# Reading mutations in a minibinder against a Lactobacillus protein

The target is an integron-associated effector binding protein domain-containing protein from Lactobacillus.

Target sequence: MEKEIAELTFIGKAYPDSLMDANASFAGSNQELENDQVFQDFLAEQGLTDQRASLIVFGPEDFMYWYGVVTDQDVDQPSGLLKFRLPSARVFEAEEQTNAAYFDLPLNFELPKFLDEAGDLGAKFQAGLADSPNPYILRQLDLGSKKLTKSLYL

Starting binder: SEFLEDSEELKLAILRIYFLILELIGEEVDEEDFTEEEVEEILREVVEKYLEWLRERRRGRVRESFKEVLKREYGREELKRIAAAALRYFNR

Predicted starting complex, target first:
């Protein structure tokens, strides 16, 4: 479903695509951040302990994988974490029920699957990556409700 | 200085440069106690090269990867210094 979303703030860590494991996953990177006390303290202070997110930022030749949390509040990151402001934008959005293990799934399966769900919008996203102003895929999970929201920025 | 004004484009450029350098040198770098002015001086040239490369790449005018640009333009110690400045930029 296409919709307009507001500006969002992503707080977490970024990893190069070369750090994917043999299963094309970032499971090790996700676990590193889950074990990071600065991240856990930040989540508790902000009331975000039930929130997790990953962000894929595409470039012309590669991508970056971000793991952390996303919020509609413009908060500052603690030392040791990164902050990225996602713009207000049109997105294609899909929802499903899952748990935190979702973030450990192979990206070489999950990303093509989501792009196929987006139909023509997914095809345009891939074709336009070379000069896209919004080369982002955001995945946000509420751990309590198990609601996963996937956003393809248009 | 307005060069290092906090923008998302600048953050992504510096982060990409940092990751490429770590891949090239094959080792971690330690944070160095650079001043904000020193960080700007160290990062200015490479960030400008990256942003120009990115624009030309998007126009289809460049076949060379930016990793190849870094390998060609900079020695190992220069790359380490750039990576340490990038790390300082993100930890400021």
């Amino acid at each position: 479903m296409e919709k307009e979303i507001a500006e969002l703030t992503f707080i977490g860590k970024a990893y190069p695509d070369s750090l994917m494991d043999a299963n094309a996953s970032f499971a090790g990177s996700n676990q590193e951040l889950e074990n990071d006390q600065v991240f856990q303290d930040f989540l508790a202070e902000q009331g975000l302990t039930d929130q997790r997110a990953s962000l894929i930022v595409f470039g012309p030749e590669d991508f970056m994988y971000w793991y952390g949390v996303v919020t509609d509040q413009d908060v500052d990151q603690p030392s040791g974490l990164l902050k990225f402001r996602l713009p207000s934008a049109r997105v294609f959005e899909a929802e499903e029920q899952t748990n935190a293990a979702y973030f450990d799934l192979p990206l070489n399966f999950e990303l093509p699957k989501f792009l196929d769900e987006a139909g023509d919008l997914g095809a345009k996203f891939q074709a336009g990556l070379a000069d896209s102003p919004n080369p982002y895929i955001l995945r946000q999970l509420d751990l309590g409700s198990k609601k996963l929201t996937k956003s393809l920025y248009l | 200085s307005e060069f290092l004004e906090d923008s998302e484009e600048l953050k992504l450029a510096i982060l990409r440069i940092y990751f490429l350098i770590l891949e090239l040198i094959g080792e971690e770098v330690d944070e160095e106690d650079f001043t904000e002015e020193e960080v700007e001086e160290i990062l200015r040239e490479v960030v400008e090269k990256y942003l120009e490369w990115l624009r030309e790449r998007r126009r289809g005018r460049v076949r060379e990867s930016f990793k190849e640009v870094l390998k060609r333009e900079y020695g190992r110690e220069e790359l380490k210094r750039i990576a340490a400045a990038a790390l300082r930029y993100f930890n400021r």

All structures and effects on binding here are computed rather than measured, and they may be mistaken.

## Variant 1: S7P, E9K

Ser7 and Glu9 lie in the binder's first helix, and neither touches the target steadily. With both mutated, the modelled interface improves, and this becomes the working design. Lys9 hydrogen-bonds to target Tyr136 and the backbone of Pro133, while Pro7 makes no steady contact. Lysine's long reach and donor amine probably suit this loop edge, though the mutations are not tested apart.

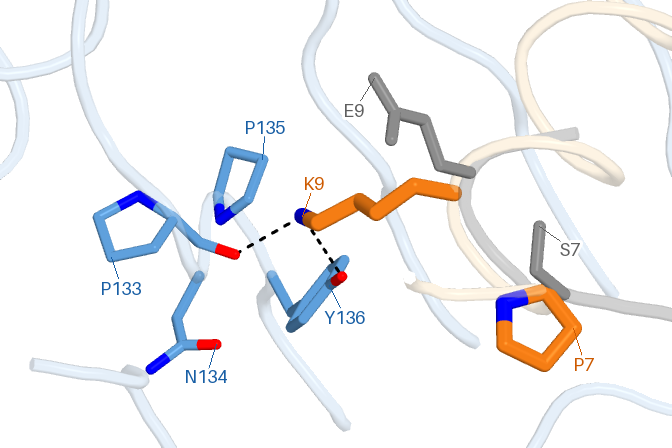
E9K and S7P near target Pro133 and Tyr136, with old side chains gray, new ones orange and target residues blue. The close-ups each come from a single predicted structure, whose polar contacts are dashed; only those that persist from model to model count as bonds in the text.

## Variant 2: E8N, K9E, T35D, W53Y

Binder Glu8 rests against target Phe84 and Arg85, bonding to the latter's backbone. Lys9 holds target Pro133 and Tyr136, second-helix Trp53 covers target Pro60 and Glu61, and the loop residue Thr35 is free. The variant comes out far behind in the prediction. Glu9 loses lysine's bonds, Asn8 stops packing on Arg85, and Tyr53 bonds to Glu61 but leaves Pro60. These losses may add up.

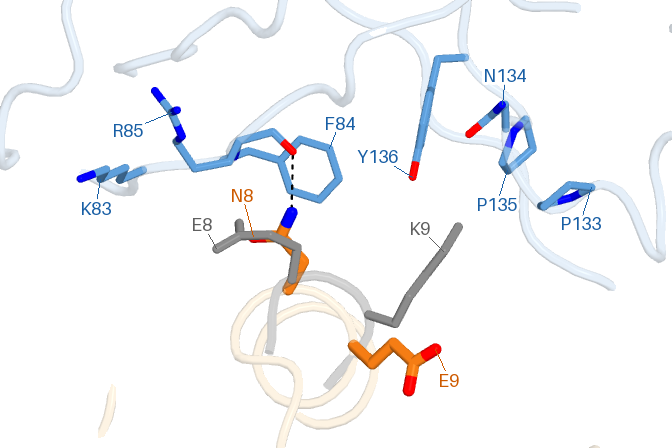
E8N and K9E beside target Phe84, Arg85, Pro133 and Tyr136.

## Variant 3: E8T, K9R, K11F, E23D

Along with Glu8 and Lys9, this changes binder Lys11, which bonds to the backbone of target Lys83, and Glu23, which bonds to target Ser18. The modelled interface deteriorates sharply. Phe11 finds target Trp66, Leu82 and Phe84, but the hydrogen bonds from all four positions vanish. Extra nonpolar contact apparently cannot compensate, and a positive charge at position 9 does not guarantee lysine's contacts.

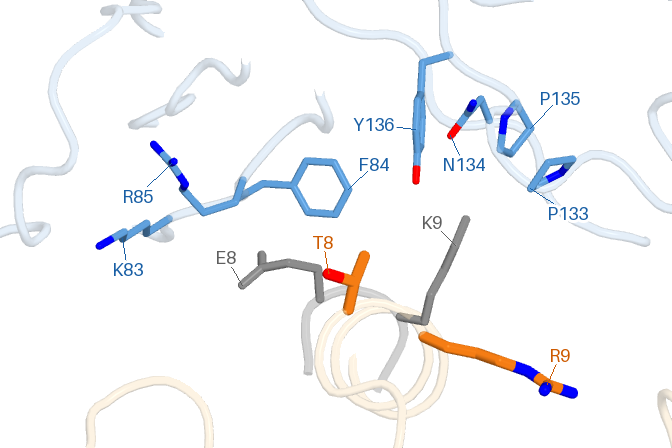
E8T and K9R beside target Phe84, Arg85, Pro133 and Tyr136.

## Variant 4: E8A, F90I

Binder Glu8 lies along target Phe84 and Arg85, and Phe90, in the fourth helix, leans on target Leu82. The prediction puts this pair far behind, with no reliable placement of the binder. Both replacements are smaller and may remove support along this edge, but their shares cannot be separated.

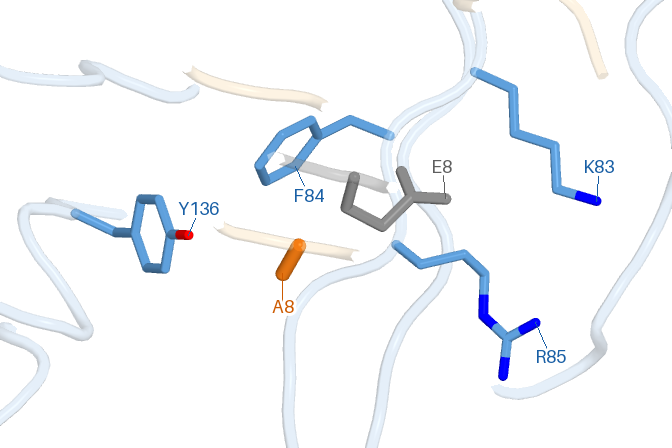
E8A near target Lys83, Phe84 and Arg85.

## Variant 5: R16K, F19A, R58I, S65Y

Binder Arg16 forms a salt bridge with target Asp62, and Phe19 sits on target Ala14, Tyr15, Pro16 and Met64. Arg58 holds target Ala130 and Asp131, while Ser65 grazes target Glu61. A large deterioration follows in the model, leaving the binding arrangement uncertain. Removing the broadly packed Phe19 ring is a plausible cause, though Ile58 also cannot make arginine's salt bridge.

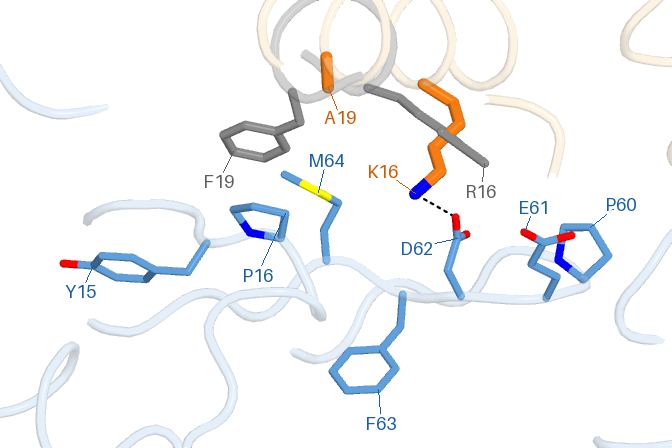
R16K and F19A near target Tyr15, Pro16, Asp62 and Met64.

## Variant 6: E8F, L12W, R16I, W53D

Binder Leu12 nestles among target Val57, Met64 and Phe84. Glu8, Arg16 and Trp53 meet target Arg85, Asp62 and the Pro60–Glu61 loop, respectively. This variant falls far behind in the prediction and cannot be positioned with confidence. Tryptophan may overfill leucine's space, and Asp53 would bring negative charge to an acidic loop.

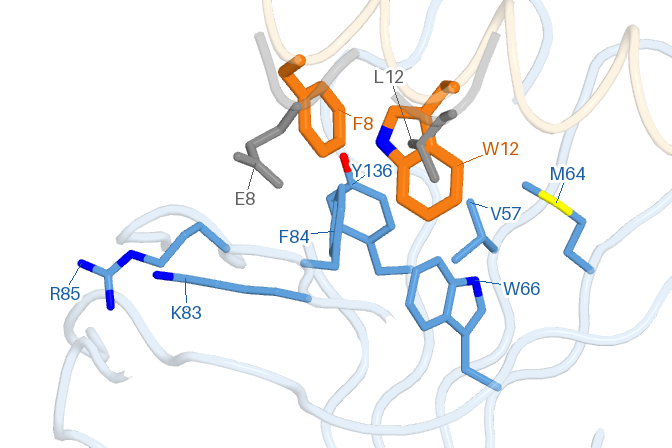
L12W and E8F, laid onto the earlier design's pose, near target Val57, Met64, Phe84 and Arg85.

## Variant 7: L15F, E23Q, R58A, S65E

Binder Leu15 fits against target Met64, Trp66 and Leu82. Glu23 bonds to target Ser18, Arg58 pairs with target Asp131, and Ser65 brushes target Glu61. The modelled interface deteriorates greatly, and no dependable complex emerges. Phenylalanine may fit leucine's site poorly, while Ala58 forfeits a salt bridge and Glu65 could repel Glu61.

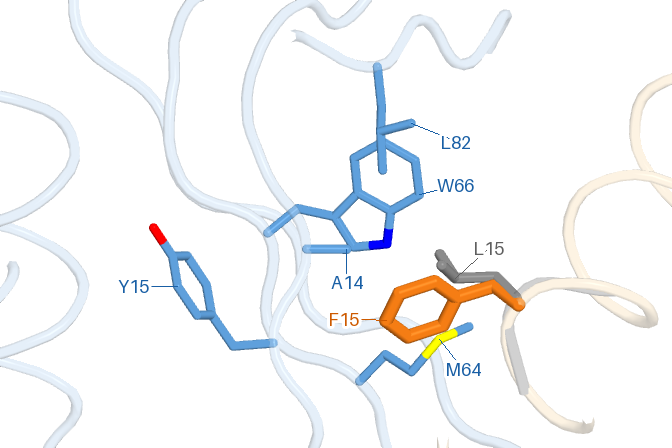
L15F, laid onto the earlier design's pose, near target Met64, Trp66 and Leu82.

## Variant 8: R16F, Y18K, L20K, L51E

Of these binder residues, only Arg16 has a steady partner, through its salt bridge to target Asp62. The variant comes out ahead in the prediction and becomes the working design. Phe16 spreads over target Val57, Gly59, Asp62, Phe63 and Met64, and Lys20 forms salt bridges with target Glu61 and Asp62. Binder Leu12 also reaches target Tyr136, while Lys18 and Glu51 stay clear. The likely benefit is a division of labor: a ring covers the largely nonpolar patch while a lysine one helical turn away takes over the charge pairing.

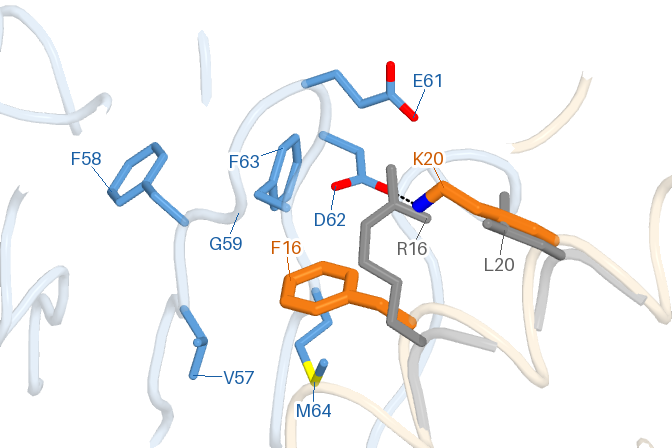
R16F and L20K beside target Val57, Glu61, Asp62 and Met64.

## Variant 9: E8R, K9I, L12Y, S65Y

Binder Glu8 and Lys9 bond to target Arg85 and to Pro133 and Tyr136, respectively. Leu12 fills the nonpolar site around target Val57, and Ser65 skims target Glu61. The result is far behind in the prediction, with the binder's position unresolved. Ile9 has no side-chain hydrogen-bond donor, and Tyr12, like Trp12 earlier, may be too bulky.

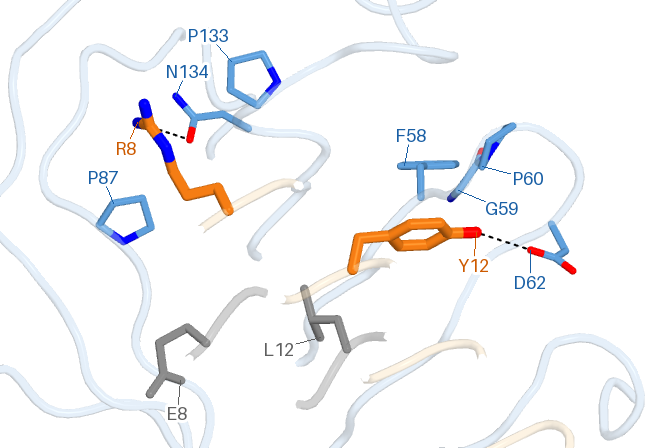
L12Y and E8R with target Phe58, Pro60, Asp62, Pro87 and Pro133.

## Variant 10: F16M, R58Y

Binder Phe16 covers the target patch from Val57 to Met64, and Arg58 bonds to target Ala130 and Asp131. Here the modelled interface deteriorates. Met16 retains only Asp62 and Met64, and Tyr58 lies against Asp131 without the salt bridge or the backbone bond to Ala130. Reduced coverage and lost polar bonds could both contribute.

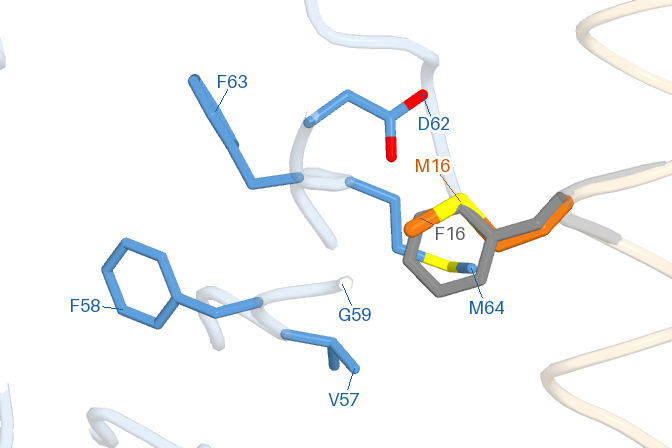
F16M beside target Val57, Asp62, Phe63 and Met64.

## Variant 11: L15P, F16R, E36P, F90L

Binder Leu15 and Phe16 flank target Met64, Phe90 touches target Leu82, and Glu36 has no steady partner. The variant lands far behind in the prediction. Pro15 makes only glancing contacts, Arg16 regains the Asp62 salt bridge but covers less surface, and Leu90 keeps Leu82. Binder Lys9 and Lys11 lose their hydrogen bonds, suggesting that proline disturbs the first helix.

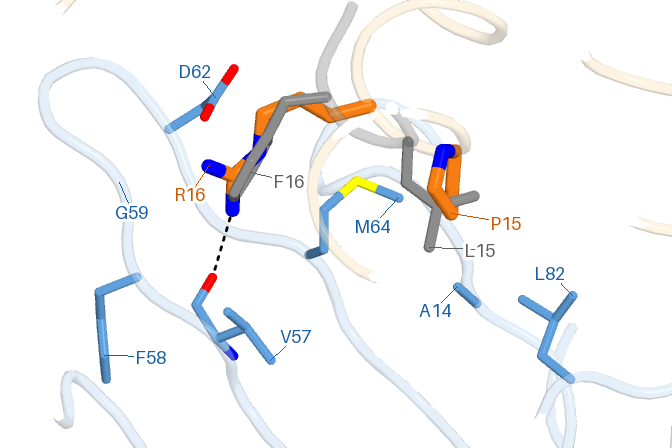
F16R and L15P near target Val57, Asp62, Met64 and Leu82.

## Variant 12: I14V, L15F

Binder Ile14 has no steady target contact, whereas Leu15 meets target Met64, Trp66 and Leu82. This pair comes out behind in the prediction. Phe15 keeps Met64 and reaches target Ala14 but abandons Trp66 and Leu82. Neighboring binder residues lose packing too, Phe16 on target Val57 and Phe19 on Met64. The ring probably displaces them, although Val14 could act indirectly.

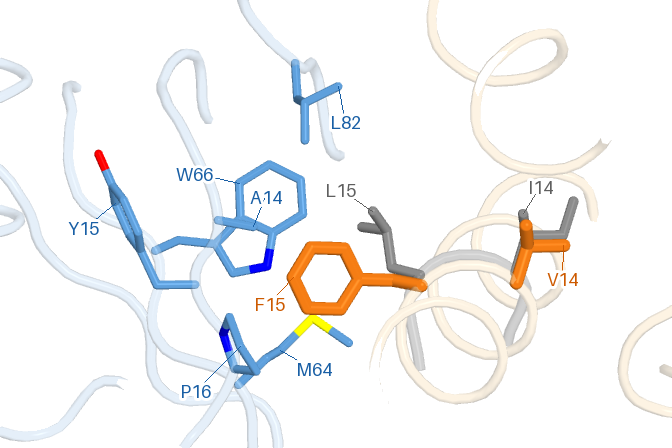
L15F and I14V near target Ala14, Met64, Trp66 and Leu82.

## Variant 13: K9E, F16R, W53Y, R76E

Binder Lys9 holds target Pro133 and Tyr136, Phe16 covers the Val57 patch, Trp53 lies over target Pro60 and Glu61, and Arg76 is free. The modelled interface deteriorates markedly. Glu9 bonds only to Tyr136, and Tyr53 again leaves Pro60. Arg16 bonds to Asp62 and the backbone of target Val57 and Phe58, but binder Leu12 and Phe19 lose some packing. The new polar bonds seem a poor trade.

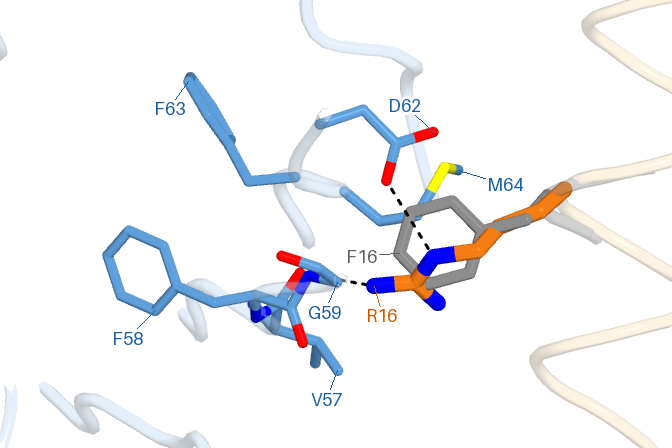
F16R beside target Val57, Phe58, Asp62 and Met64.

## Variant 14: E8N, F16I, K20L, E23Q

Binder Phe16 and Lys20 share the target surface around Asp62, while Glu8 bonds to target Arg85 and Glu23 to target Ser18. The prediction places this variant far behind. Asn8 and Gln23 preserve their hydrogen bonds, but Ile16 touches only target Met64 and Leu20 has no steady contact. Losing both the ring and the salt bridges is the likeliest explanation.

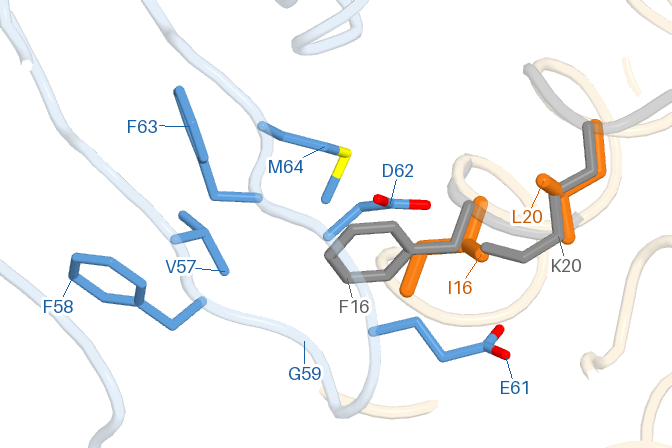
F16I and K20L near target Val57, Glu61, Asp62 and Met64.

## Variant 15: K9N, L12Q, L15K, F19Y

Binder Leu12, Leu15 and Phe19 form a nonpolar stripe around target Met64, with Lys9 bonded to target Pro133 and Tyr136 at one end. The modelled interface deteriorates severely, with no trustworthy orientation for the binder. Burying glutamine and lysine here would strip water from polar groups, probably with little in return.

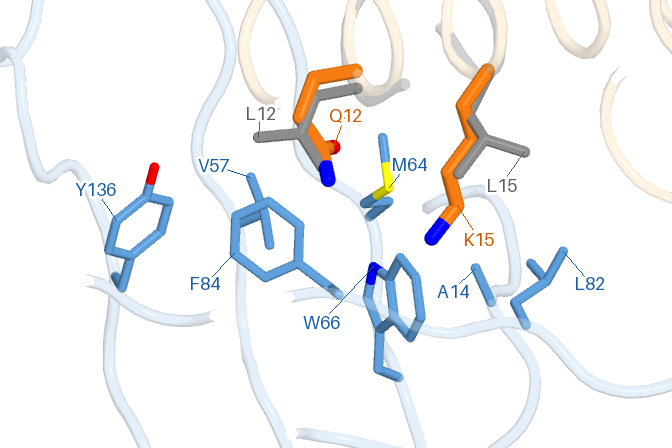
L12Q and L15K, laid onto the earlier design's pose, near target Val57, Met64, Trp66 and Phe84.

## Variant 16: E8K, K9S, F16R, R92I

Binder Glu8 and Lys9 bond to target Arg85 and to Pro133 and Tyr136, Phe16 covers the Val57 patch, and the terminal Arg92 is free. The variant comes out behind in the prediction. Lys8 keeps only target Phe84, Ser9 has no steady contact, and Arg16 touches target Met64 and the Phe58 backbone. Lost bonds and packing likely matter, but the contacts do not explain why the decline is milder than in variant 13.

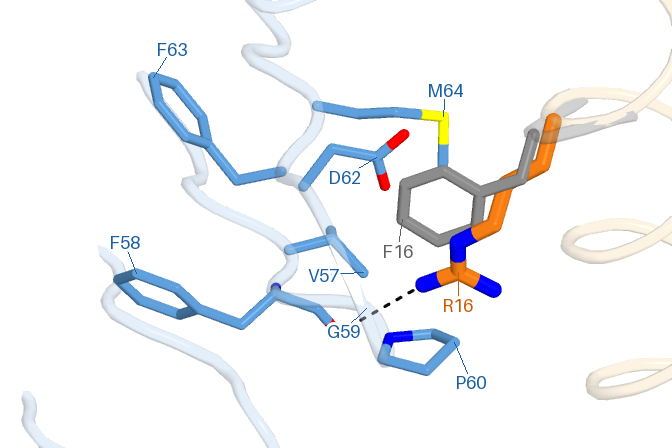
F16R near target Phe58, Asp62 and Met64.

## The resulting design

The best design is variant 8, carrying S7P, E9K, R16F, Y18K, L20K and L51E. It comes out far ahead of the start in the prediction, with a confidently modelled interface.

Final binder: SEFLEDPEKLKLAILFIKFKILELIGEEVDEEDFTEEEVEEILREVVEKYEEWLRERRRGRVRESFKEVLKREYGREELKRIAAAALRYFNR

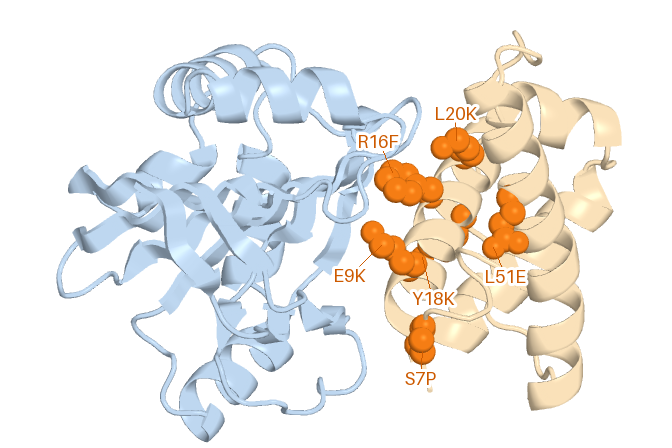
The whole final complex, with the target pale blue, the binder pale orange and side chains that differ from the start as orange spheres.

## What this target wants

The predictions favor a nonpolar stripe on the binder's first helix, centered on target Met64: leucines at 12 and 15, phenylalanines at 16 and 19. Around it, they favor polar side chains with enough reach: binder Glu8 and Lys11 for the target backbone at Arg85 and Lys83, Lys9 for target Pro133 and Tyr136, and Lys20 for target Glu61 and Asp62. Beyond that helix, they favor keeping binder Trp53 over target Pro60, Arg58 beside target Asp131, and Phe90 on target Leu82.

They disfavor aromatic bulk at binder positions 12 and 15, polar residues or proline within the stripe, loss of the ring at 16, and added acids near target Glu61. Because every variant combines mutations, these preferences are inferred from patterns, and none is established for a single residue.